# Nanobody variants against the UPF0235 protein DAMO_2978

The starting design was a nanobody (VHH) that set all three CDR loops against its target, the UPF0235 protein DAMO_2978. All structures and binding effects here were computed, and would need experiments to confirm them.

Target sequence: MILVRQEGAAASFRVRLQPKASREAIDGEVDGVLRLRVNAPPVEGQANDACLRLLAKTLDLPISRLGIVAGQQARVKTIRVTDASADLLRTALNNLLEHPHD

Starting nanobody: QVQLVESGGGLVQAGGSLRLSCAASGFTSITNRMGWYRQAPGKQRELVAAITLLGYIKYADFVEGRFTISRGNAKNTVYLQMNSLSVEDTAVYYCATRLQRRDVSEKEYWGQGTQVTVSS

The two are predicted to dock like this:
């Protein structure tokens, strides 16, 4: 289960980012931290931009509602989502870890 | 397996109202995005409204404040309240949902549609 913290009108959670992947993906969860992989190299914000774009796409949110508020230069980053309920964000993130039966 | 079933369509006079409902089944969890699309004869299918689990709502410009989308999260149900209907709103209305996969590809699921006819 992804750990999500309510911070006023915003909610936050942590990701562990794997850059230079051959494919972008949601890799799962470890200890409440969402694992992501992106194509971008680990160079000067390129991986950060790819992370935010991947999250915006998968959460169906405008990218302007997402920001990195800690860990800009680390693999583990704190993501803030503006105008979000922590309970609903937790549900949305855990949905990414589940698939419909194929 | 996965099914989307629309209801609430019909014939209504201009200025009237209808409420569309869509129930999604076969999903193991609440879907992130649900929406309504419409297609009039000879036209392309177009977005009417969409809503996400996180409460982001988008309306097409032609809605002009007349429609309201809402979501019953416990049942994977979405509603479209349509007020001040005009003849130009006559179309088949489709419910759709979108699931993200772990490889970030998307899978779309569509209902069969419900006819809305607005008479003058």
């Amino acid at each position: 289960m992804i750990l999500v913290r309510q911070e006023g009108a915003a909610a936050s959670f942590r990701v562990r980012l794997q850059p230079k992947a051959s494919r972008e993906a949601i890799d799962g969860e470890v200890d409440g931290v969402l694992r992501l992989r992106v194509n971008a190299p680990p160079v000067e914000g390129q991986a950060n931009d790819a992370c935010l774009r991947l999250l915006a796409k998968t959460l169906d949110l405008p990218i302007s509602r997402l920001g990195i508020v800690a860990g800009q230069q680390a693999r583990v980053k704190t993501i803030r989502v503006t105008d979000a309920s922590a309970d609903l964000l937790r549900t949305a993130l855990n949905n990414l870890l589940e698939h419909p039966h194929d | 397996q996965v099914q989307l079933v629309e209801s609430g369509g019909g014939l209504v006079q201009a200025g009237g109202s209808l409420r569309l409902s869509c129930a999604a089944s076969g999903f193991t969890s609440i879907t992130n995005r649900m929406g309504w699309y419409r297609q009039a004869p000879g036209k392309q299918r177009e977005l009417v409204a969409a809503i996400t689990l996180l409460g982001y709502i988008k309306y097409a410009d032609f809605v002009e404040g007349r429609f309201t989308i809402s979501r019953g999260n416990a049942k994977n149900t979405v509603y479209l309240q349509m007020n001040s209907l005009s003849v130009e709103d006559t179309a088949v209305y489709y419910c759709a949902t979108r699931l993200q996969r772990r490889d970030v590809s998307e899978k779309e699921y569509w209902g069969q549609g419900t006819q809305v006819t607005v008479s003058s």

Numbering runs sequentially along each chain, not by an antibody scheme, and residues belong to the nanobody unless marked as the target's.

In CDR1, Ser29, Asn32 and the Ile30 backbone hydrogen-bonded to target Asn95, while Arg33 formed a salt bridge with target Asp60. CDR2 spanned a target loop and helix: Thr52 lay against target Asp60, Tyr56 against target Pro62, Leu53 against target Thr91 and Ala92, and Leu54 among target Leu61, Leu88 and Leu89. In CDR3, Arg102 paired backbone to backbone with a target strand at Ile26, and Asp103 formed a salt bridge with target Arg23. Each design was compared with its parent, the best design up to that point.

## Across the three CDRs

Design 1 combined I30N, L54M and R102I. Ile30 had bonded to target Asn95, and Leu54 had sat in the target's leucine patch. Besides its strand pairing, Arg102 had rested on target Ile26 and His99 and hydrogen-bonded to target His99 and the target Leu97 backbone. Judged against the parent, this variant's predicted hold was looser. Asn30 only grazed target Asn95, Met54 traded target Leu88 for target Ala92, and Ile102 kept just the backbone pairing. Asn32 lost its hydrogen bond, although Arg101 gained a salt bridge with target Asp102. The lost polar contacts may explain the decline, but no single mutation could be blamed.

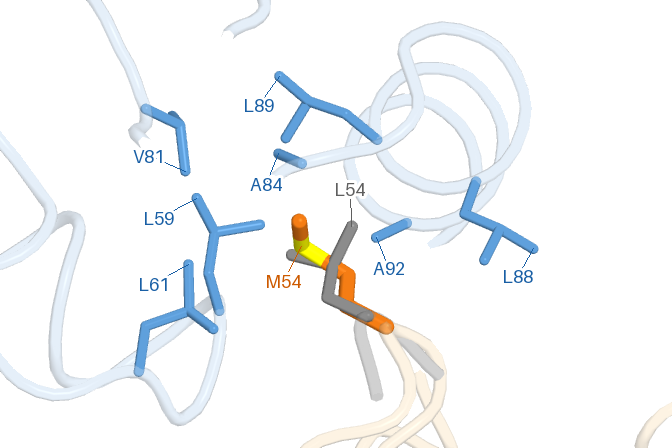
L54M near target Leu61, Leu88, Leu89 and Ala92, with the old side chain in gray, the new one in orange and target residues in blue. Each close-up shows one of several predicted models, with close polar atoms joined by dashes; the text counts only contacts that most of the models share.

Design 2, Y56L, replaced the ring that lay on target Pro62. Modelled recognition of the target was about equal to the parent's. Leu56 still covered that proline, suggesting that an aliphatic surface served as well as an aromatic one. Asn32 lost its bond to target Asn95 and Arg33 its packing against target Asp60, at no evident net cost.

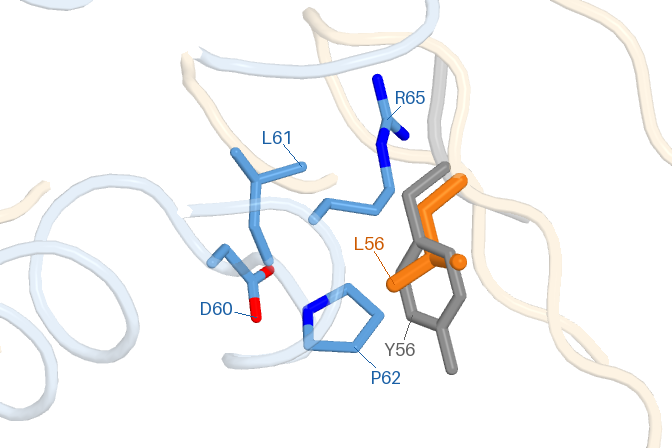
Y56L beside target Asp60, Leu61, Pro62 and Arg65.

Design 3 carried Y109I, at a CDR3 tyrosine that only brushed target Pro100. Predicted binding stayed level. Ile109 made no lasting contact, consistent with a position at the fringe of the interface.

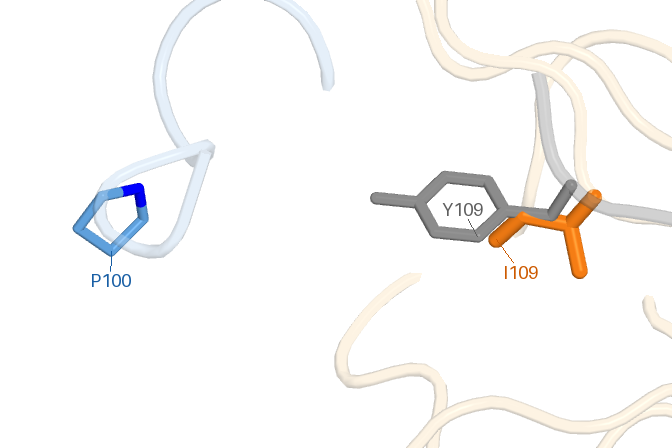
Y109I with target Pro100.

Design 4, R101L, changed a CDR3 arginine that had no stable partner on the target. Against the parent, it likely tied on computed binding. Leu101 found no partner either, so the charge seemed dispensable. The starting design remained the parent.

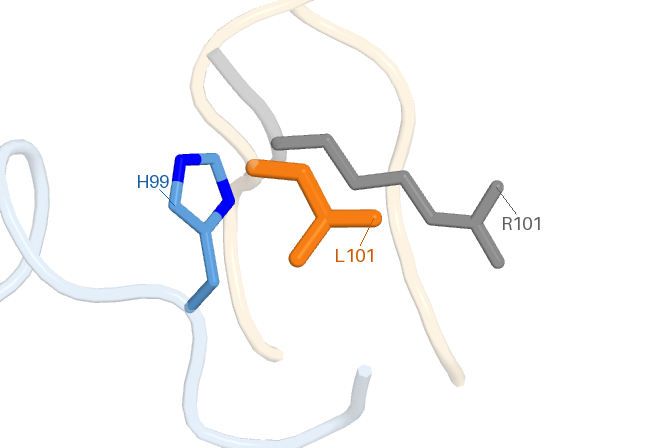
R101L with target His99.

## The target's Asp60 loop and neighbouring helices

Design 5 introduced T52N in CDR2, where threonine had rested against target Asp60. Predicted affinity went up. Asn52 kept that contact and added hydrogen bonds to the backbone of target Leu59 and Asp60. Tyr56 also reached target Leu61, while Asn32 let go of target Asn95. Backbone carbonyls are often left exposed where a helix ends, and the asparagine amide, reaching farther than a threonine hydroxyl, probably supplied them with a donor. This design became the parent.

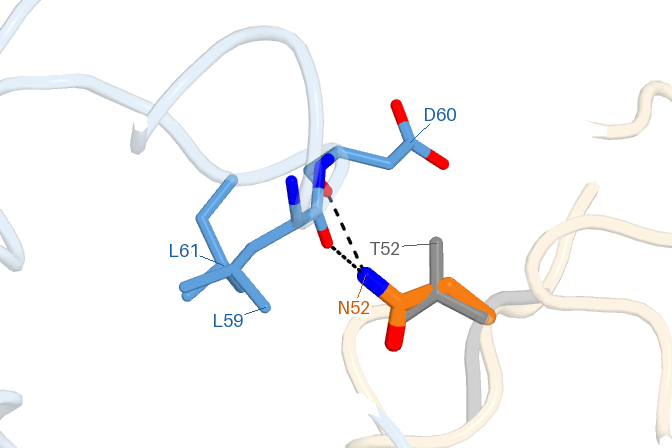
T52N beside target Leu59, Asp60 and Leu61.

Design 6 made I30R in CDR1, where isoleucine had bonded to target Asn95 through its backbone. The mutation neither helped nor hurt predicted binding. Arg30 kept the same bond, which plausibly depended little on the side chain. Nearby, Leu53 shifted from target Thr91 to target Asn95.

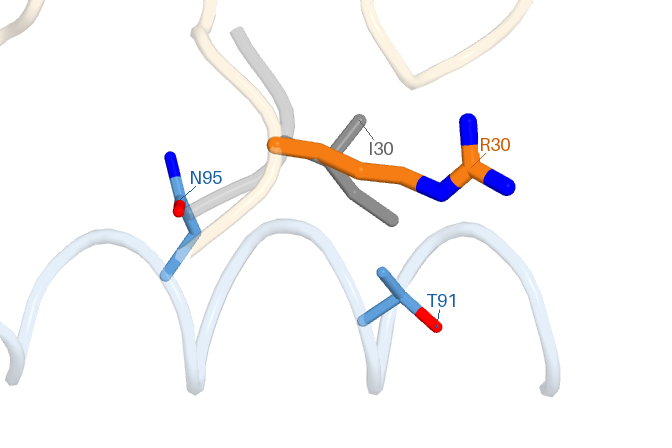
I30R near target Thr91 and Asn95.

Design 7 carried N32K. In this parent, Asn32 only skimmed target Thr58, Leu59 and Asp60. The variant's modelled hold was neither firmer nor looser. Lys32 hydrogen-bonded to the target Lys57 backbone and lay against target Asp60, while Leu53 left target Thr91. The cost of ordering and partly desolvating a lysine may have cancelled the new contacts.

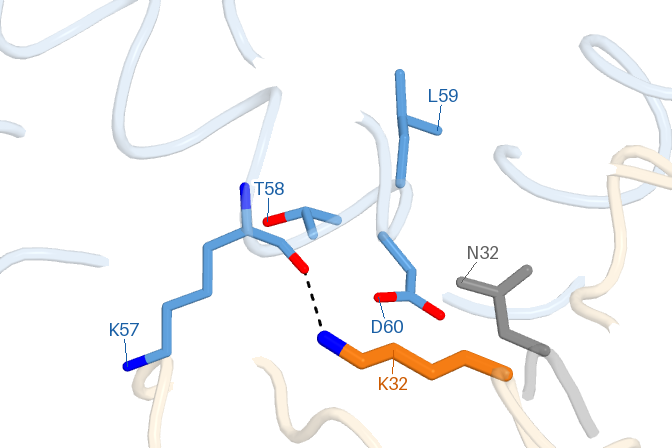
N32K alongside target Lys57, Thr58, Leu59 and Asp60.

Design 8 joined N32L, N52S and L54I. Asn32 had been a marginal contact, Asn52 had bonded to the backbone of target Leu59 and Asp60, and Leu54 had occupied the leucine patch. Predicted recognition was poorer than in the parent. Leu32 settled against target Leu59 and Asp60, but Ser52 lacked the backbone bonds, and Ile54 retained only target Leu61. Serine was probably too short, and the β-branched isoleucine may have fitted the patch badly, though their effects were not separated.

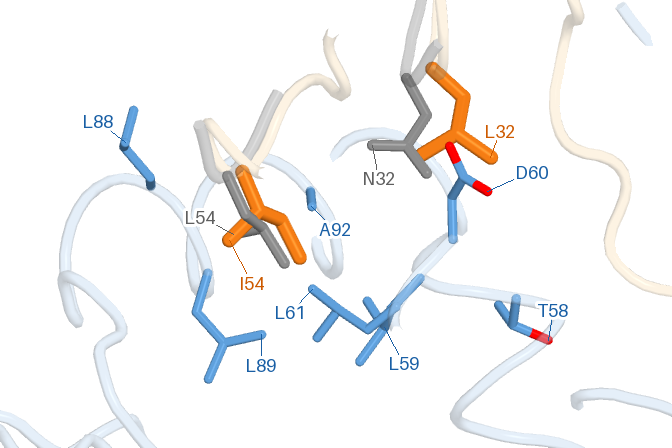
L54I and N32L with target Leu59, Asp60, Leu61, Leu88 and Leu89.

Design 9, N52D, swapped the amide bonded to the backbone of target Leu59 and Asp60 for a carboxylate of similar shape. Predicted binding dropped sharply. The complex could not be modelled reliably, leaving no new contacts to inspect. A charged aspartate cannot donate hydrogen bonds to carbonyls and would sit close to the acidic target Asp60, either of which could account for the loss.

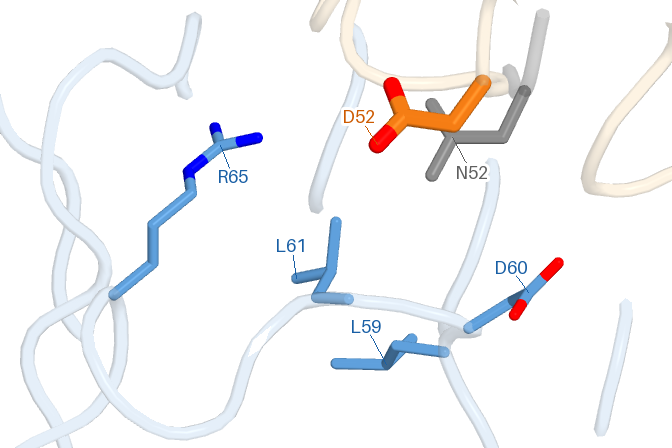
N52D with target Leu59, Asp60, Leu61 and Arg65.

## The target's tail, strand and adjoining surfaces

Design 10 combined T28S, N52T and R101G. Thr28 had leaned on target His101, Asn52 had held the target backbone, and Arg101 had grazed target Asp102. Against the parent, the set likely lost on computed binding. Neither Ser28 nor Gly101 kept a steady contact. Thr52 touched target Asp60 without the hydrogen bonds, and Tyr56 left target Leu61. Reversal of the gain in design 5 was the simplest explanation, although the other mutations may have contributed.

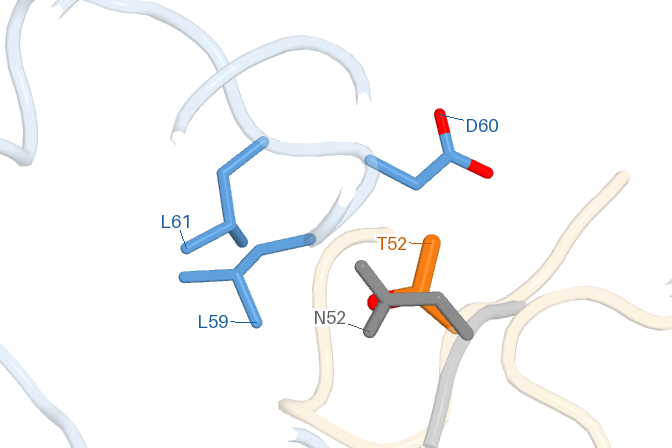
N52T beside target Leu59, Asp60 and Leu61.

Design 11 brought together L54P, R101L and R102L. Leu54 had contacted target Leu61, Leu88 and Leu89, Arg101 had brushed target Asp102, and Arg102 had paired with the target Ile26 backbone. Predicted affinity went far down, and no dependable binding geometry emerged. Proline may have distorted CDR2 and vacated the leucine patch, while leucine at 102 could offer no side-chain hydrogen bonds. R101L had been neutral alone in the starting design, making it the least likely cause.

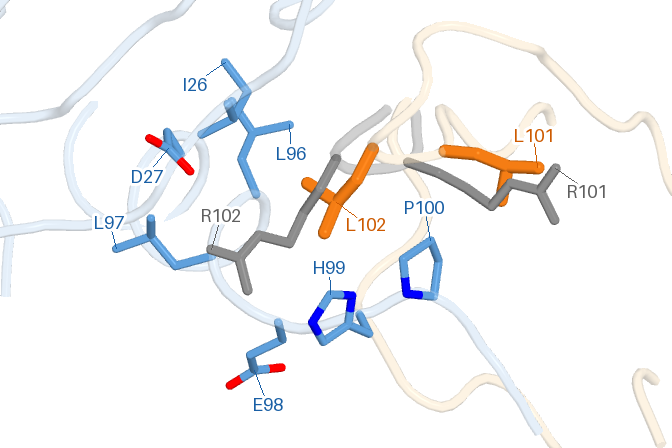
R102L and R101L with target Ile26, Asp27 and Leu96 through Pro100.

Design 12, V104G, removed a CDR3 side chain that lay on target Leu54 and Thr58, at a residue that also shared a backbone hydrogen bond with target Lys57. Modelled binding was neither helped nor hurt. Gly104 had no persistent contact, Asn52 no longer packed against target Asp60, and Gln100 left target Leu96. The contacts did not explain why these losses were tolerated.

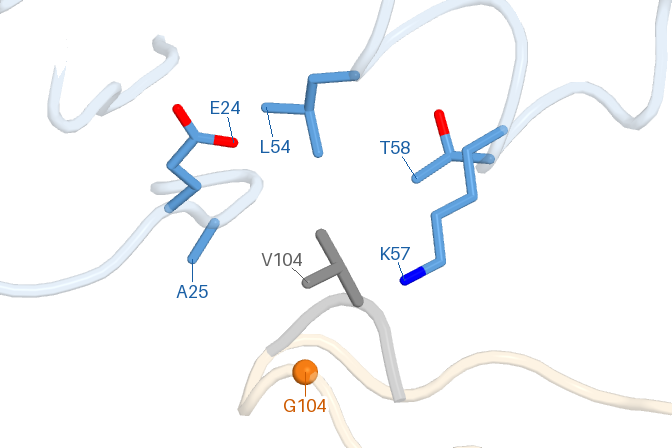
V104G near target Glu24, Ala25, Leu54, Lys57 and Thr58.

Design 13 made T28S alone, at the threonine resting on target His101. Its predicted hold was no firmer or looser than the parent's. Ser28 hydrogen-bonded to target His99, and Asn32 to the target Thr58 backbone, apparently an even exchange. The tie also made T28S an unlikely cause of the decline in design 10. The parent still carried only T52N.

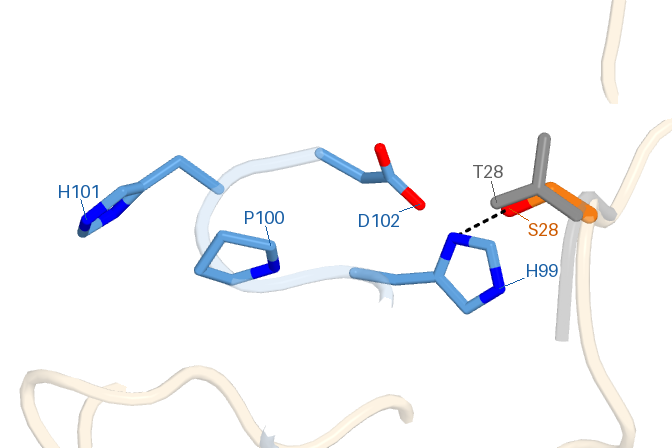
T28S beside target His99, Pro100, His101 and Asp102.

## Along the target's C-terminal helix

Design 14 placed G55R in CDR2, where glycine had made no stable contact. Predicted binding rose. Arg55 lay against target Leu88, and Asn32 bonded to the target Thr58 backbone, while Leu53 lost target Thr91. Arginine's long aliphatic stem may have extended the cover over the leucine patch while leaving its charge in solvent. G55R was carried forward with T52N.

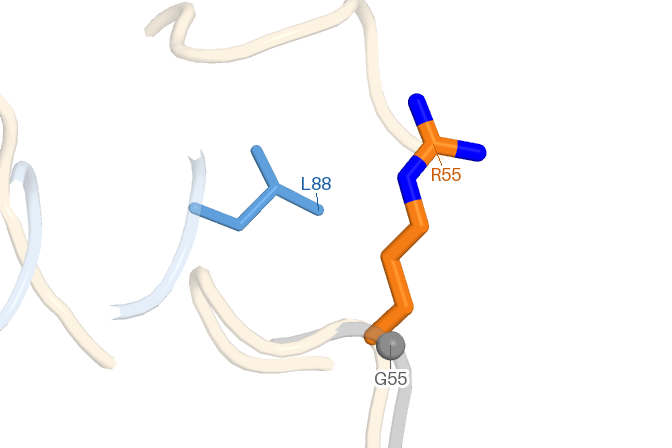
G55R with target Leu88.

Design 15 carried S29K, at a CDR1 serine that now touched target Glu98. It likely tied with the new parent on computed binding. Lys29 contacted target Glu98 and His99, and Arg102 bonded to the target Leu97 backbone. No salt bridge to the glutamate appeared, which may be why the added charge brought no clear benefit.

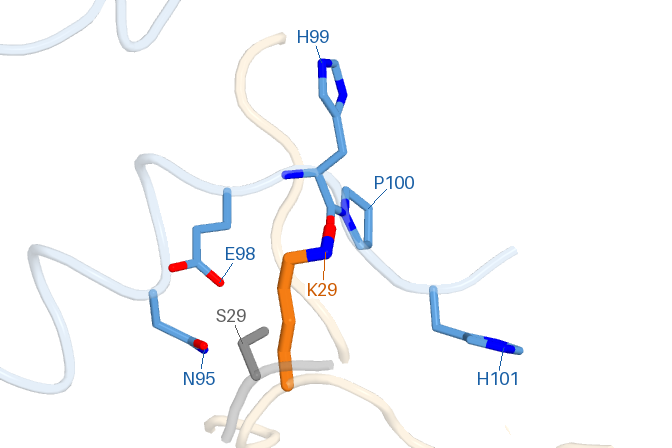
S29K near target Asn95, Glu98 and His99.

Design 16, S29G, removed that same serine side chain from beside target Glu98. Expected recognition matched the parent's. Gly29 only skimmed target Asn95 and His99. In CDR3, Arg102 settled on target Ile26 as Val104 left target Ala25 and Thr58. With both lysine and glycine tolerated, the side chain at 29 seemed to contribute little by itself.

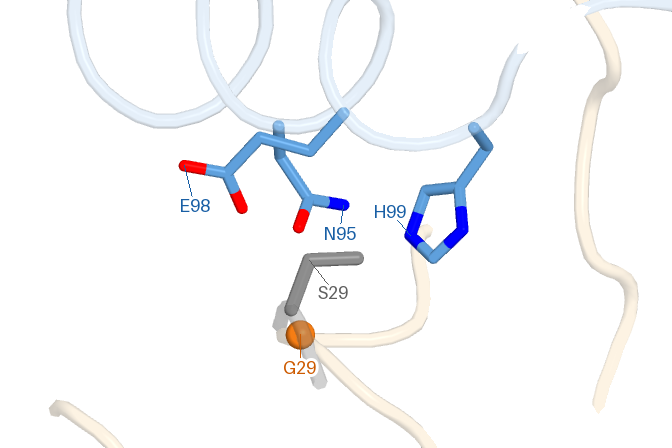
S29G with target Asn95, Glu98 and His99.

Design 17 introduced L53M, where leucine had lain on target Ala92 and Asn95. Predicted affinity was flat. Met53 kept both contacts and added target Thr91, but neighbouring Leu54 lost target Ala92, and the CDR3 contacts shifted as in design 16. The longer side chain appeared to redistribute packing along the helix without improving it.

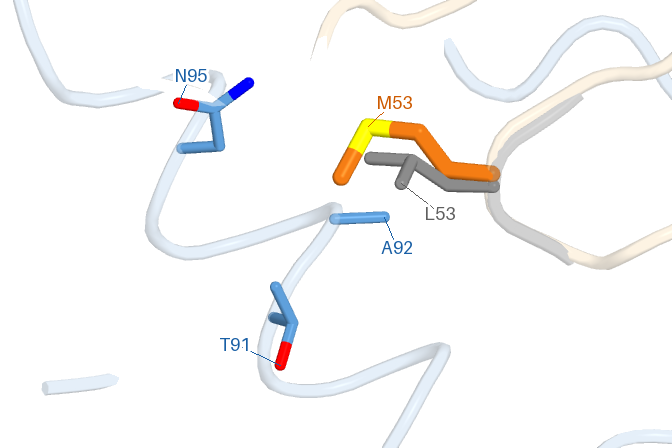
L53M beside target Thr91, Ala92 and Asn95.

Design 18 combined S29I, I30K and N52S. Ser29 had touched target Glu98, the Ile30 backbone had bonded to target Asn95, and Asn52 had bonded to the backbone of target Leu59 and Asp60. Together the mutations hurt predicted binding badly, and the nanobody could not be placed with confidence. Positions 29 and 30 had tolerated other single changes, whereas every design that replaced Asn52 had fallen behind its parent. N52S was therefore the leading suspect, though it was never tested alone and the CDR1 changes may have deepened the loss.

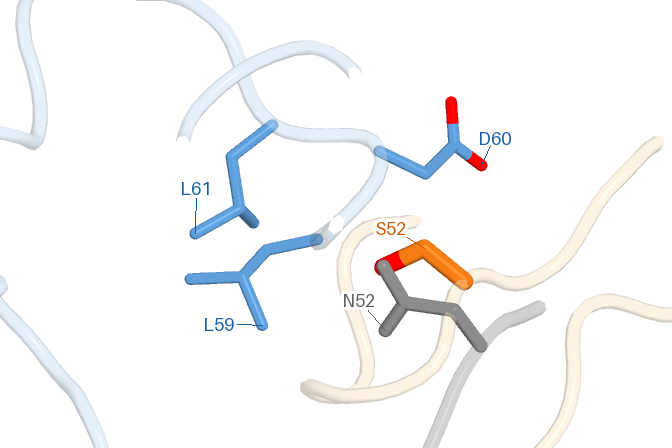
N52S with target Leu59, Asp60 and Leu61.

Design 19 joined S29K, I30R and T31P. Ser29 had contacted target Glu98, Ile30 had made its backbone bond to target Asn95, and Thr31 had grazed that same asparagine. Judged against the parent, the variant's predicted hold was firmer. Lys29 lay against target Asn95, Arg30 preserved the backbone bond, and Pro31 made no lasting contact. In CDR3, Arg102 gained hydrogen bonds to the backbone of target Ile26 and Asp27. Since S29K and I30R had each tied alone, proline may have stiffened CDR1 in a useful shape. T31P was not isolated, however, so the credit belonged to the combination, and all three mutations were kept.

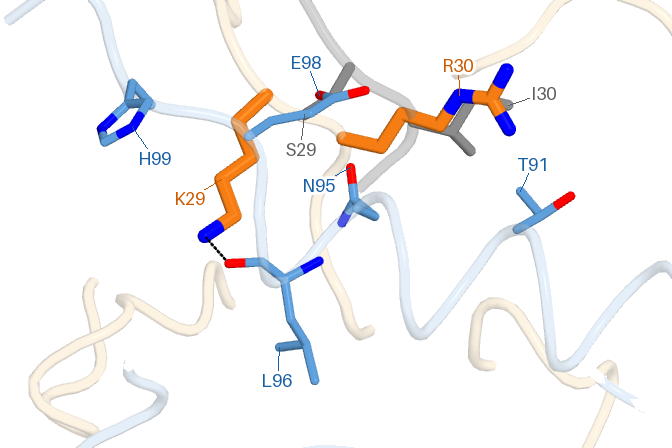
S29K and I30R near target Thr91, Asn95, Leu96, Glu98 and His99.

## The whole interface

Design 19 was the best overall. It carried S29K, I30R, T31P, T52N and G55R, and its predicted binding was far better than that of the starting design.

Final nanobody: QVQLVESGGGLVQAGGSLRLSCAASGFTKRPNRMGWYRQAPGKQRELVAAINLLRYIKYADFVEGRFTISRGNAKNTVYLQMNSLSVEDTAVYYCATRLQRRDVSEKEYWGQGTQVTVSS

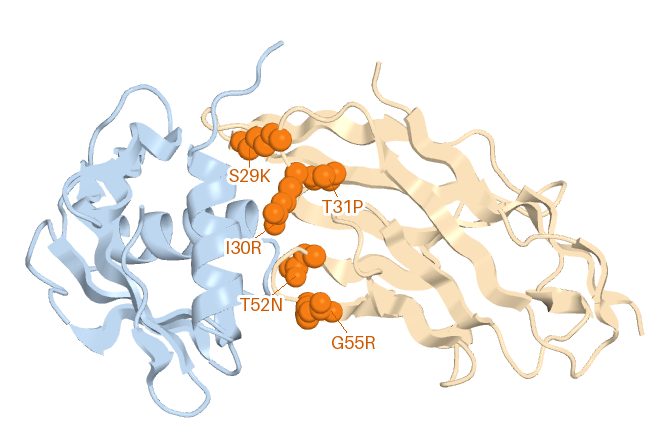
The final complex, with the target in pale blue, the nanobody in pale orange and side chains that differ from the start as orange spheres.

In this confidently modelled complex, CDR2 appeared to carry much of the interface. The predictions favored a neutral hydrogen-bond donor at position 52, with asparagine reaching the backbone of target Leu59 and Asp60 while Arg33 paired with the aspartate's charge. They also favored keeping leucine at 54, nestled among target Leu59, Leu61, Leu88, Leu89 and Ala92, and placing a long side chain, here arginine, at 55 over target Leu88. Hydrophobic alternatives were tolerated on either side, with methionine at 53 and leucine at 56.

Outside CDR2, the predictions favored Lys29, Arg30 and Pro31 as a set, preserving the backbone bond to target Asn95. Arg102 tied CDR3 to target Ile26, Asp27 and His99. Single changes at 28, 29, 30, 32, 101, 104 and 109 made little difference, even when they added contacts.

The clearest thing to avoid, on these predictions, was aspartate at 52. Threonine there was also poorer than asparagine, and serine appeared only in losing combinations. Replacing Leu54, or putting an aliphatic residue in place of Arg102, likewise accompanied weaker predicted binding each time, although both cautions rested on designs with several mutations at once.